The target is an ArsR-family transcriptional regulator from Acidaminobacter, or possibly one domain of it: MLATLKSLCDENRLRLFNILMHYELCVCEIEVLLGLSQSNVSRHLGILRNQKLISGAKDGQWVHYKVDERFSEENALLIAYLRQGFEREPVFVEDLEKCKVYKESNLSCQDITSDKGSVEAYIQTRVSGQTGKRI

The starting design is an 85-residue minibinder: SVLEDLEDIIEDFEDDLKFFVKQYERLKSAGKLNKKAIKQLIVLFIVIILHFIMKLKRLAEDVASGGEGRRRRRALRRRRRRRRN

Computed backbone of the complex, before any changes:
């Protein structure tokens, strides 16, 4: 139990957990959305998966991750606490804005594999226009 | 400042404790304080404490590293410049 709860005590791991509370995502999508290296994302996913906080499912050639349904059902108060805390901190809000832009696009893991830089640029341009420069 | 950062951490902890008490009172008034709910409240409280400790630890490390880390980085930059020269 304590090791499981300590897995929620790293800022970047909390950023991963937050976006997976809202979206089902593959490793390459998480890399782009959080601006983290593949090795860093894989390490955090491994920790969260080993502690059963997230689950992965294969969909074609990609594994997609989400918060584990059993964990969220058994820990509803903790999930509510985390959600309200994330909503008041800018780094977590900005992460979800990137996710929203990405999911409203028709981009996918295939597009990131083909041209990661163009996907990153698309997201960054749209988030800048959406978050502070509403015209 | 360090003091403003500490005050923010304390305010966050107060807000977290208010959230905890609100959940306790809600469950109590609904007659739902069974073993499962008590376990969830304990888990929540542990995480609130862990996050408070994490924020305090980070601030303490920033204070120590901010002085020593900045001085060490400055010293390393000066040593690198001497080696280049």
């Amino acid at each position: 139990m304590l090791a499981t709860l300590k897995s929620l005590c790293d800022e970047n791991r909390l950023r991963l957990f937050n976006i997976l509370m809202h979206y089902e995502l593959c490793v390459c999508e998480i890399e782009v959305l959080l601006g983290l290296s593949q090795s860093n994302v894989s390490r955090h996913l491994g920790i969260l998966r080993n502690q059963k906080l997230i689950s992965g499912a294969k969909d074609g050639q990609w594994v997609h991750y989400k918060v584990d349904e059993r964990f969220s059902e058994e820990n509803a108060l903790l999930i509510a606490y985390l959600r309200q805390g994330f909503e008041r901190e800018p780094v977590f809000v900005e992460d979800l804005e990137k996710c929203k832009v990405y999911k409203e696009s028709n981009l996918s893991c295939q597009d990131i594999t083909s041209d990661k830089g163009s996907v990153e640029a698309y997201i960054q341009t749209r988030v800048s226009g959406q978050t502070g420069k509403r015209i | 400042s360090v003091l403003e950062d500490l005050e923010d951490i304390i305010e966050d902890f107060e807000d977290d404790l208010k959230f905890f008490v609100k959940q306790y009172e809600r469950l109590k008034s609904a007659g739902k304080l069974n073993k499962k709910a008590i376990k969830q409240l304990i888990v929540l409280f542990i995480v609130i404490i862990l996050h408070f400790i994490m924020k305090l630890k980070r601030l303490a490390e920033d204070v120590a590293s901010g002085g020593e880390g900045r001085r060490r980085r400055r010293a390393l930059r000066r040593r690198r410049r001497r080696r280049r020269n």

The site is a largely helical surface of the target, with Leu5, Leu8, Cys9, Leu77, Leu78 and Tyr81 bordered by the charged Glu11, Arg88 and Glu89. The binder meets it with two helices. Nothing here is measured in a lab: every structure and outcome is a computed prediction. Each mutant carries edits to the binder and is compared with the baseline, the best design so far.

Problem: Is Ile46→Met/Lys55→Asn a good idea or a bad idea for binding?

Solution: A bad idea; predicted binding drops sharply. On helix 2, Met46 keeps isoleucine's contact with target Leu5 and also reaches Met1. Lys55 sits near the target's like-charged Arg88, while Asn55 finds no steady partner. Elsewhere, binder His51 loses its hydrogen bond to the target's Leu8 backbone, and binder Val43 leaves Leu5. Either edit could be responsible.

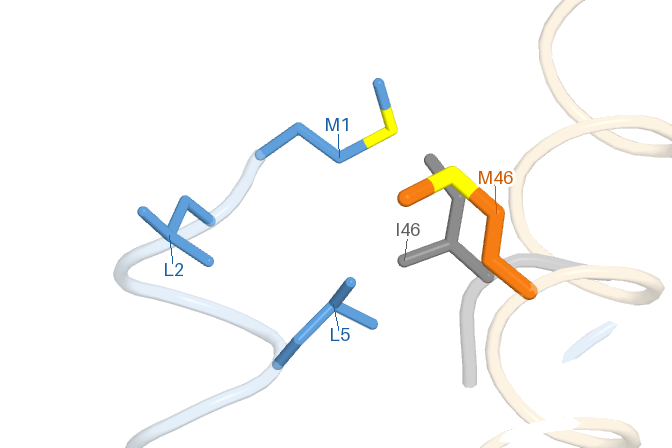
Ile46→Met beside target Met1, Leu2 and Leu5, with the old side chain gray, the new one orange and target residues blue. The close-ups each come from a single predicted structure, whose polar contacts are dashed; some don't hold up in repeat predictions, and the text doesn't count them.

Problem: Does Gln40→Tyr/Val47→Thr compromise binding?

Solution: Yes, severely, the prediction says, and the mutant has no reliable placement on the target. In the baseline, Gln40 on helix 2 hydrogen-bonds to the backbone of target Ala76 and Leu77, while Val47 nestles against Leu5, Leu78 and Tyr81. Tyrosine may be unable to make those bonds, and threonine may be too polar for that greasy patch.

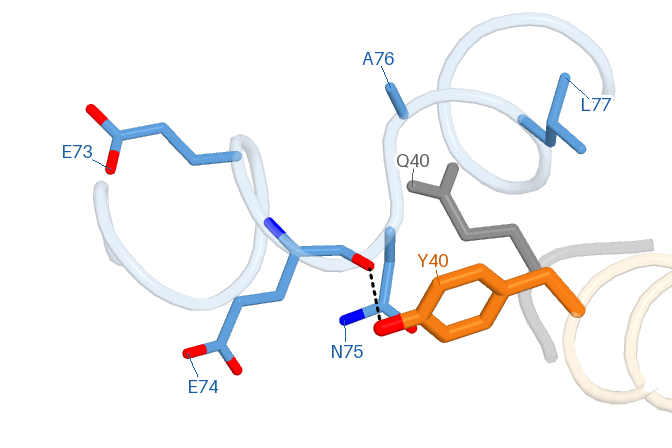
Gln40→Tyr beside target Glu74, Ala76 and Leu77.

Problem: Is Ile48→Trp likely to strengthen binding?

Solution: No, it is predicted to weaken it greatly. Ile48, on helix 2, rests against target Tyr81, and with tryptophan there no dependable complex emerges. The large indole ring probably needs more room than this spot offers.

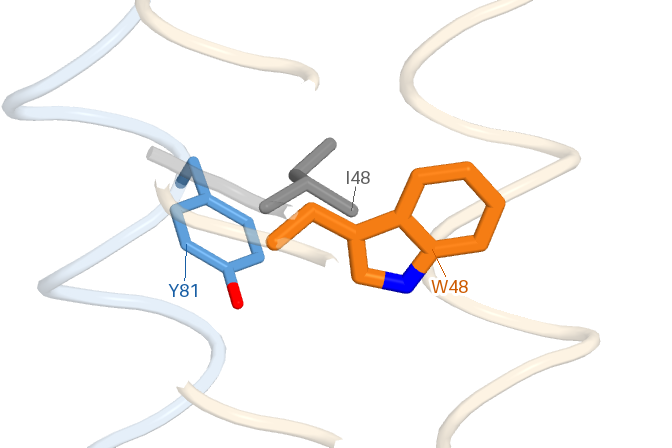
Ile48→Trp beside target Tyr81.

Problem: Is Val47→Leu a gain-of-affinity edit?

Solution: Yes, predicted affinity improves, and this mutant becomes the baseline. Valine touches target Leu5, Leu78 and Tyr81; leucine touches Leu5, Leu8 and Tyr81. One more carbon plausibly fills the hydrophobic patch better. Polar contacts shift too: binder Asp12 gains a salt bridge with target Arg88, binder Asp16 moves its hydrogen bond from Tyr81 to Gln84, and binder Gln40 loses its bonds to the Ala76 and Leu77 backbone.

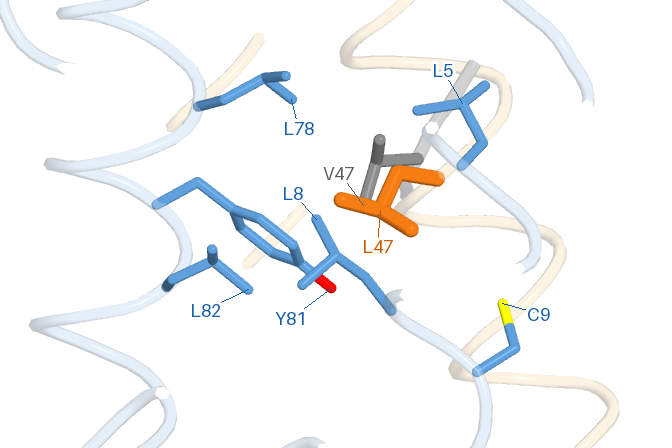
Val47→Leu among target Leu5, Leu8, Leu78 and Tyr81.

Problem: Up, down or flat: how does Phe19→Thr affect binding?

Solution: Far down, as modelled. The ring of Phe19, on helix 1, lies against target Ala80 and Tyr81. Threonine gives up that packing and hydrogen-bonds to target Gln84, which binder Asp16 releases. Binder Val43 and Leu44 also lose touch with target Leu78. A small polar group seems a poor replacement for a broad nonpolar face.

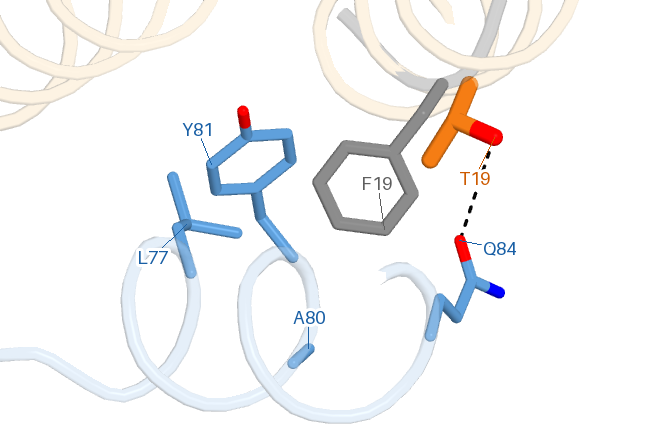
Phe19→Thr beside target Leu77, Ala80, Tyr81 and Gln84.

Problem: Which tag fits Arg84→His: better, worse or tie?

Solution: A predicted tie, so the baseline stays. This position lies in the binder's tail, where neither side chain makes lasting contact with the target.

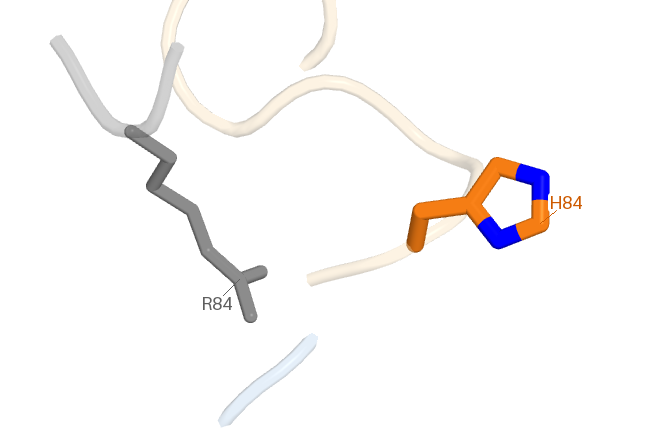
Arg84→His, with the old binder laid onto the new pose and no target residue near enough to draw.

Problem: Arg26→Pro/Leu44→Asp: good or bad for binding?

Solution: Bad; computed binding plunges, and the pose becomes uncertain. Arg26 only grazes target Leu77, but proline could disrupt helix 1. Leu44, on helix 2, presses against target Leu78 and Tyr81, where aspartate would put a charge into nonpolar surroundings. Either change might be enough.

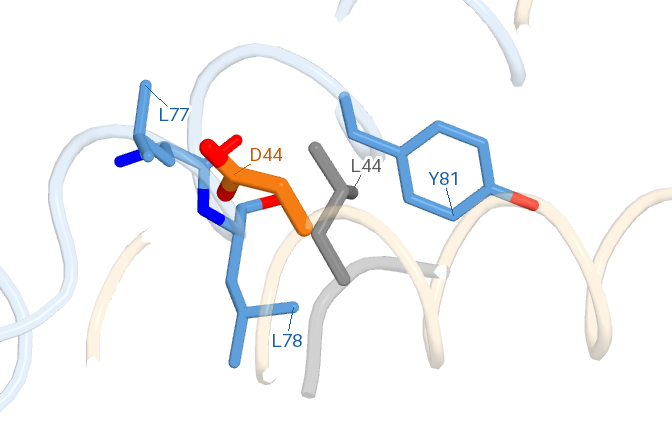
Leu44→Asp, laid onto the earlier design's pose, beside target Leu77, Leu78 and Tyr81.

Problem: Is binding compromised by Lys22→Arg/Val43→Ala?

Solution: No, it is predicted to strengthen, and both edits enter the baseline. On helix 1, Lys22 has no steady partner, and Arg22 just brushes target Gln84. On helix 2, Ala43 keeps valine's contacts with target Met1 and Leu5 but drops Leu78. A smaller side chain might let the helix settle more comfortably, though the contacts do not explain the gain and neither edit is tested alone.

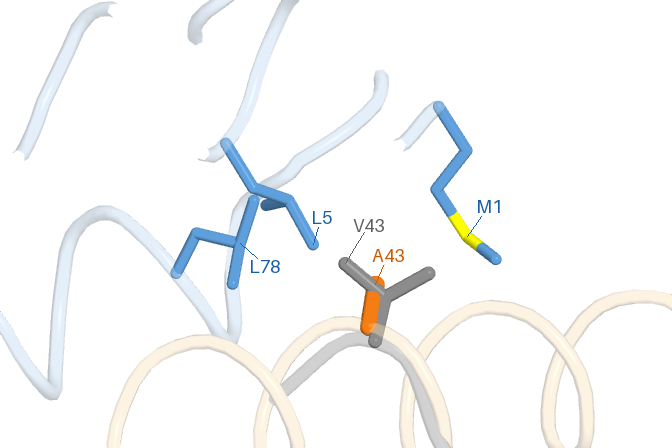
Val43→Ala beside target Met1, Leu5 and Leu78.

Problem: Is Glu61→Arg/Arg80→Phe likely to tighten binding?

Solution: No, the prediction is about neutral, and neither edit is kept. Position 61, on helix 2, stays clear of the target with either charge. In the binder's tail, Arg80 has no regular partner, whereas Phe80 leans on target Pro90 and Val93, to no evident benefit.

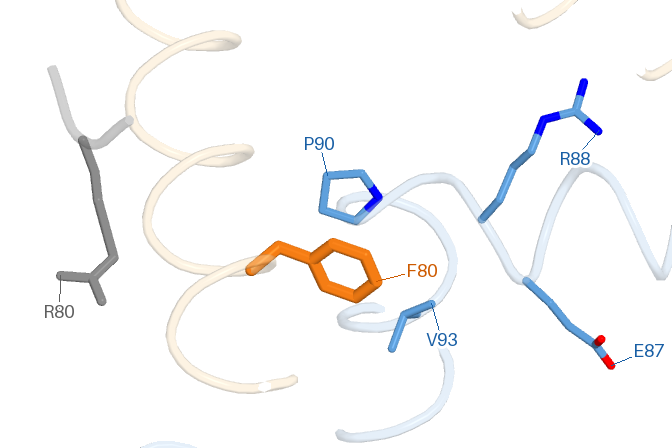
Arg80→Phe, with the old binder laid onto the new pose, beside target Arg88, Pro90 and Val93.

Problem: Does Asp5→Ala/Arg80→Phe bring a gain of affinity?

Solution: No, predicted affinity is essentially unchanged, and the baseline stands. Position 5, on helix 1, engages the target in neither form. Phe80 again finds target Pro90 and Val93; perhaps a contact made from a flexible tail costs about as much as it earns.

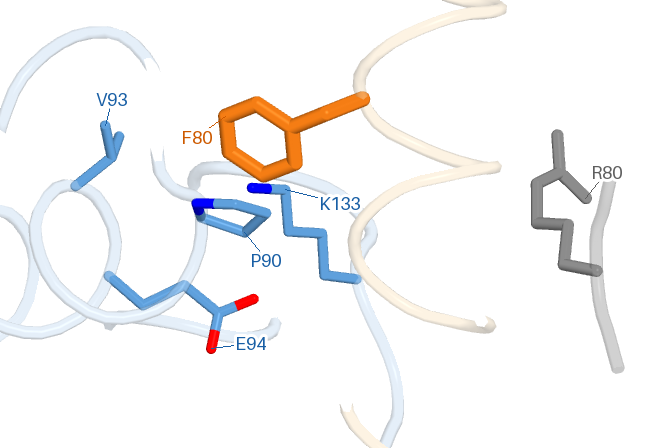
Arg80→Phe, with the old binder laid onto the new pose, beside target Pro90, Val93, Glu94 and Lys133.

Problem: Does Leu44→Met/Leu47→Val send binding up, down or neither?

Solution: Down, by the prediction. Met44 keeps target Tyr81 but loses Leu78, and Val47 no longer reaches Leu8. Binder Gln40 regains its earlier backbone bonds, which evidently do not compensate. The result fits the earlier preference for leucine at 47, although methionine may share the blame.

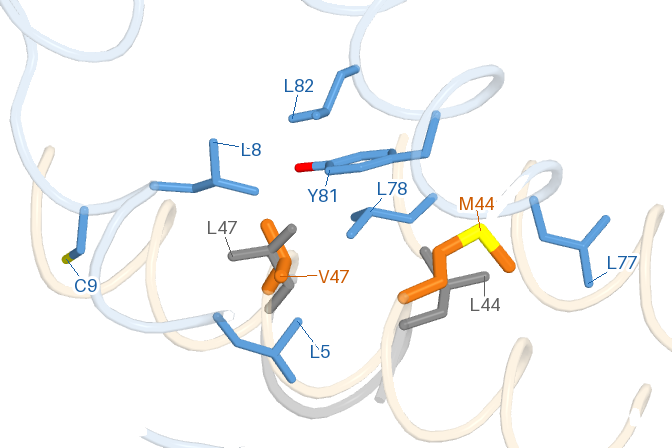
Leu47→Val and Leu44→Met among target Leu5, Leu8, Leu78 and Tyr81.

Problem: Is Lys55→Gln better, worse or a tie?

Solution: Worse in predicted binding. Though close to target Arg88, Lys55 forms a salt bridge with Glu89 in this baseline, and neutral glutamine only skims that residue. Arg77 in the binder's tail pairs with Glu89 instead, without making up the loss. A positive charge at 55 seems useful, which may also bear on the earlier mutant containing Asn55.

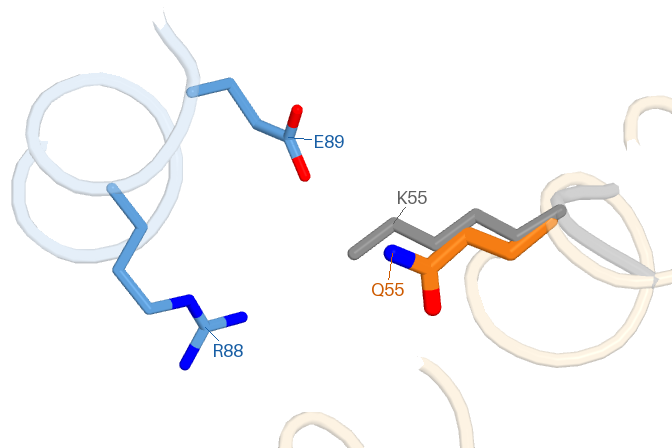
Lys55→Gln beside target Arg88 and Glu89.

Problem: Good idea or bad idea for binding: Asp16→Leu/Ala43→Ser?

Solution: A bad one; expected binding falls steeply, with no trustworthy pose. Asp16, on helix 1, touches target Tyr81, hydrogen-bonds to Gln84 and forms a salt bridge with Arg88. Leucine can make neither polar interaction. Serine, meanwhile, brings a hydroxyl to where Ala43 meets the target's nonpolar Met1 and Leu5. Both are plausible causes.

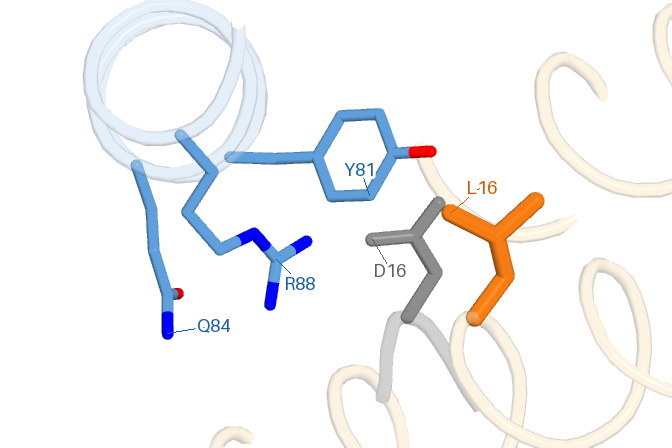
Asp16→Leu beside target Tyr81, Gln84 and Arg88.

Problem: Does Lys57→Glu compromise binding?

Solution: No, modelled binding is intact but no better, so the edit is dropped. Neither residue at this helix 2 position holds on to the target, which probably explains why reversing the charge matters so little.

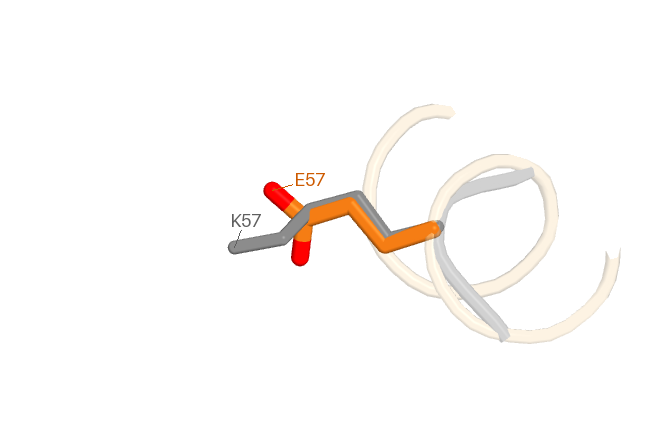
Lys57→Glu, with no target residue near enough to draw.

Problem: Is Asp16→Glu/Ile48→Leu likely to strengthen binding?

Solution: No, it is predicted to weaken it a great deal. Glu16 hydrogen-bonds to target Tyr81 but loses aspartate's links to Gln84 and Arg88, and binder Asp12 loses its Arg88 salt bridge as well. Leu48 still touches Tyr81, as isoleucine does. The lost bridges suggest that length matters at 16 as well as charge, though the altered shape at 48 could contribute.

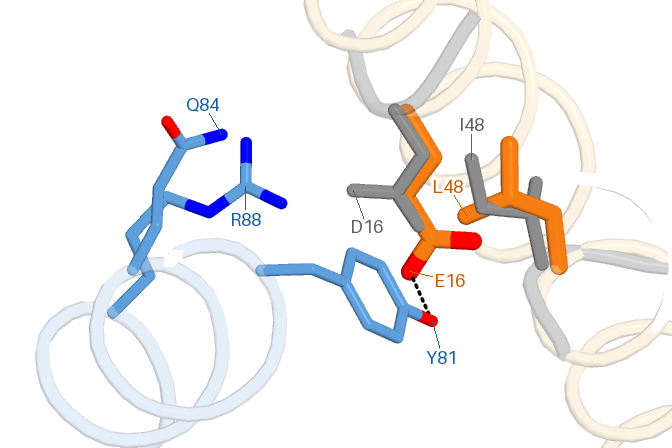
Asp16→Glu and Ile48→Leu beside target Tyr81, Gln84 and Arg88.

Problem: Is Asp15→Glu a gain-of-affinity edit?

Solution: No, computed affinity stays about level, and Asp15 is retained. On helix 1, aspartate hardly reaches target Arg88, while the longer glutamate forms a salt bridge with it. With binder Asp12 and Asp16 already serving that arginine, another partner may add little.

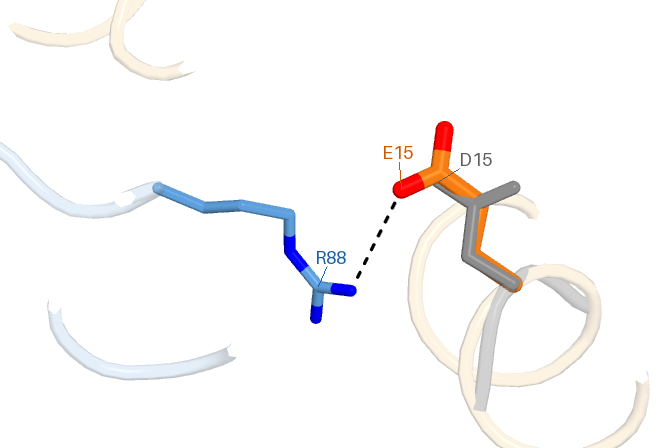
Asp15→Glu beside target Arg88.

Problem: Up, down or flat: what does Asn85→Gln do to binding?

Solution: Flat, as predicted, and the baseline is unchanged. Neither amide at the tip of the binder's tail makes steady contact with the target.

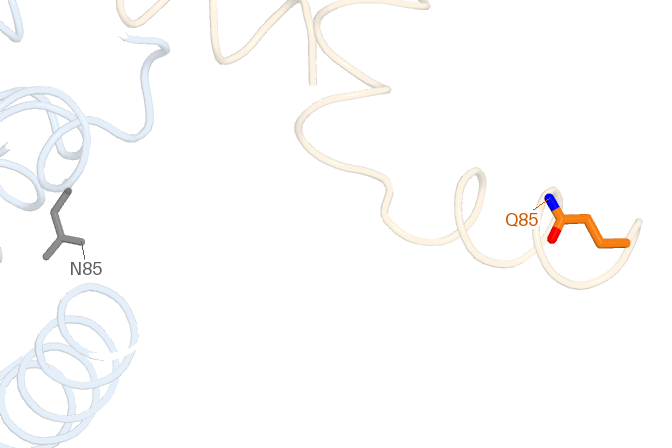
Asn85→Gln, with the old binder laid onto the new pose and no target residue near enough to draw.

The best design overall carries Lys22→Arg/Val43→Ala/Val47→Leu. Its interface is confidently modelled, and its predicted binding is far better than that of the starting design.

Its sequence is: SVLEDLEDIIEDFEDDLKFFVRQYERLKSAGKLNKKAIKQLIALFILIILHFIMKLKRLAEDVASGGEGRRRRRALRRRRRRRRN

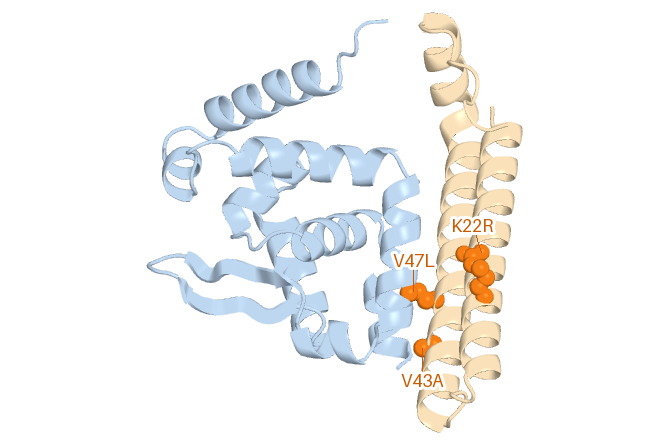
The whole final complex, with the target pale blue, the binder pale orange and the side chains that differ from the start as orange spheres.

The predictions favor a binder that covers the target's Leu5, Leu8, Leu78 and Tyr81 with well-fitted nonpolar side chains: leucine at 47 and 44, isoleucine at 48 and phenylalanine at 19. Small Ala43 is favored in company with Arg22. Around that core, the best model keeps binder Gln40 and His51 hydrogen-bonded to the target's backbone, Asp12 and Asp16 paired with target Arg88, and Lys55 paired with target Glu89.

They disfavor tryptophan at 48, threonine at 19 and loss of the charge at 55. On the weaker evidence of paired edits, they also argue against polar residues at 43, 44 or 47, replacing Asp16 or Gln40, and proline within helix 1. Extra contacts from the tail and charge changes away from the interface bring no predicted gain.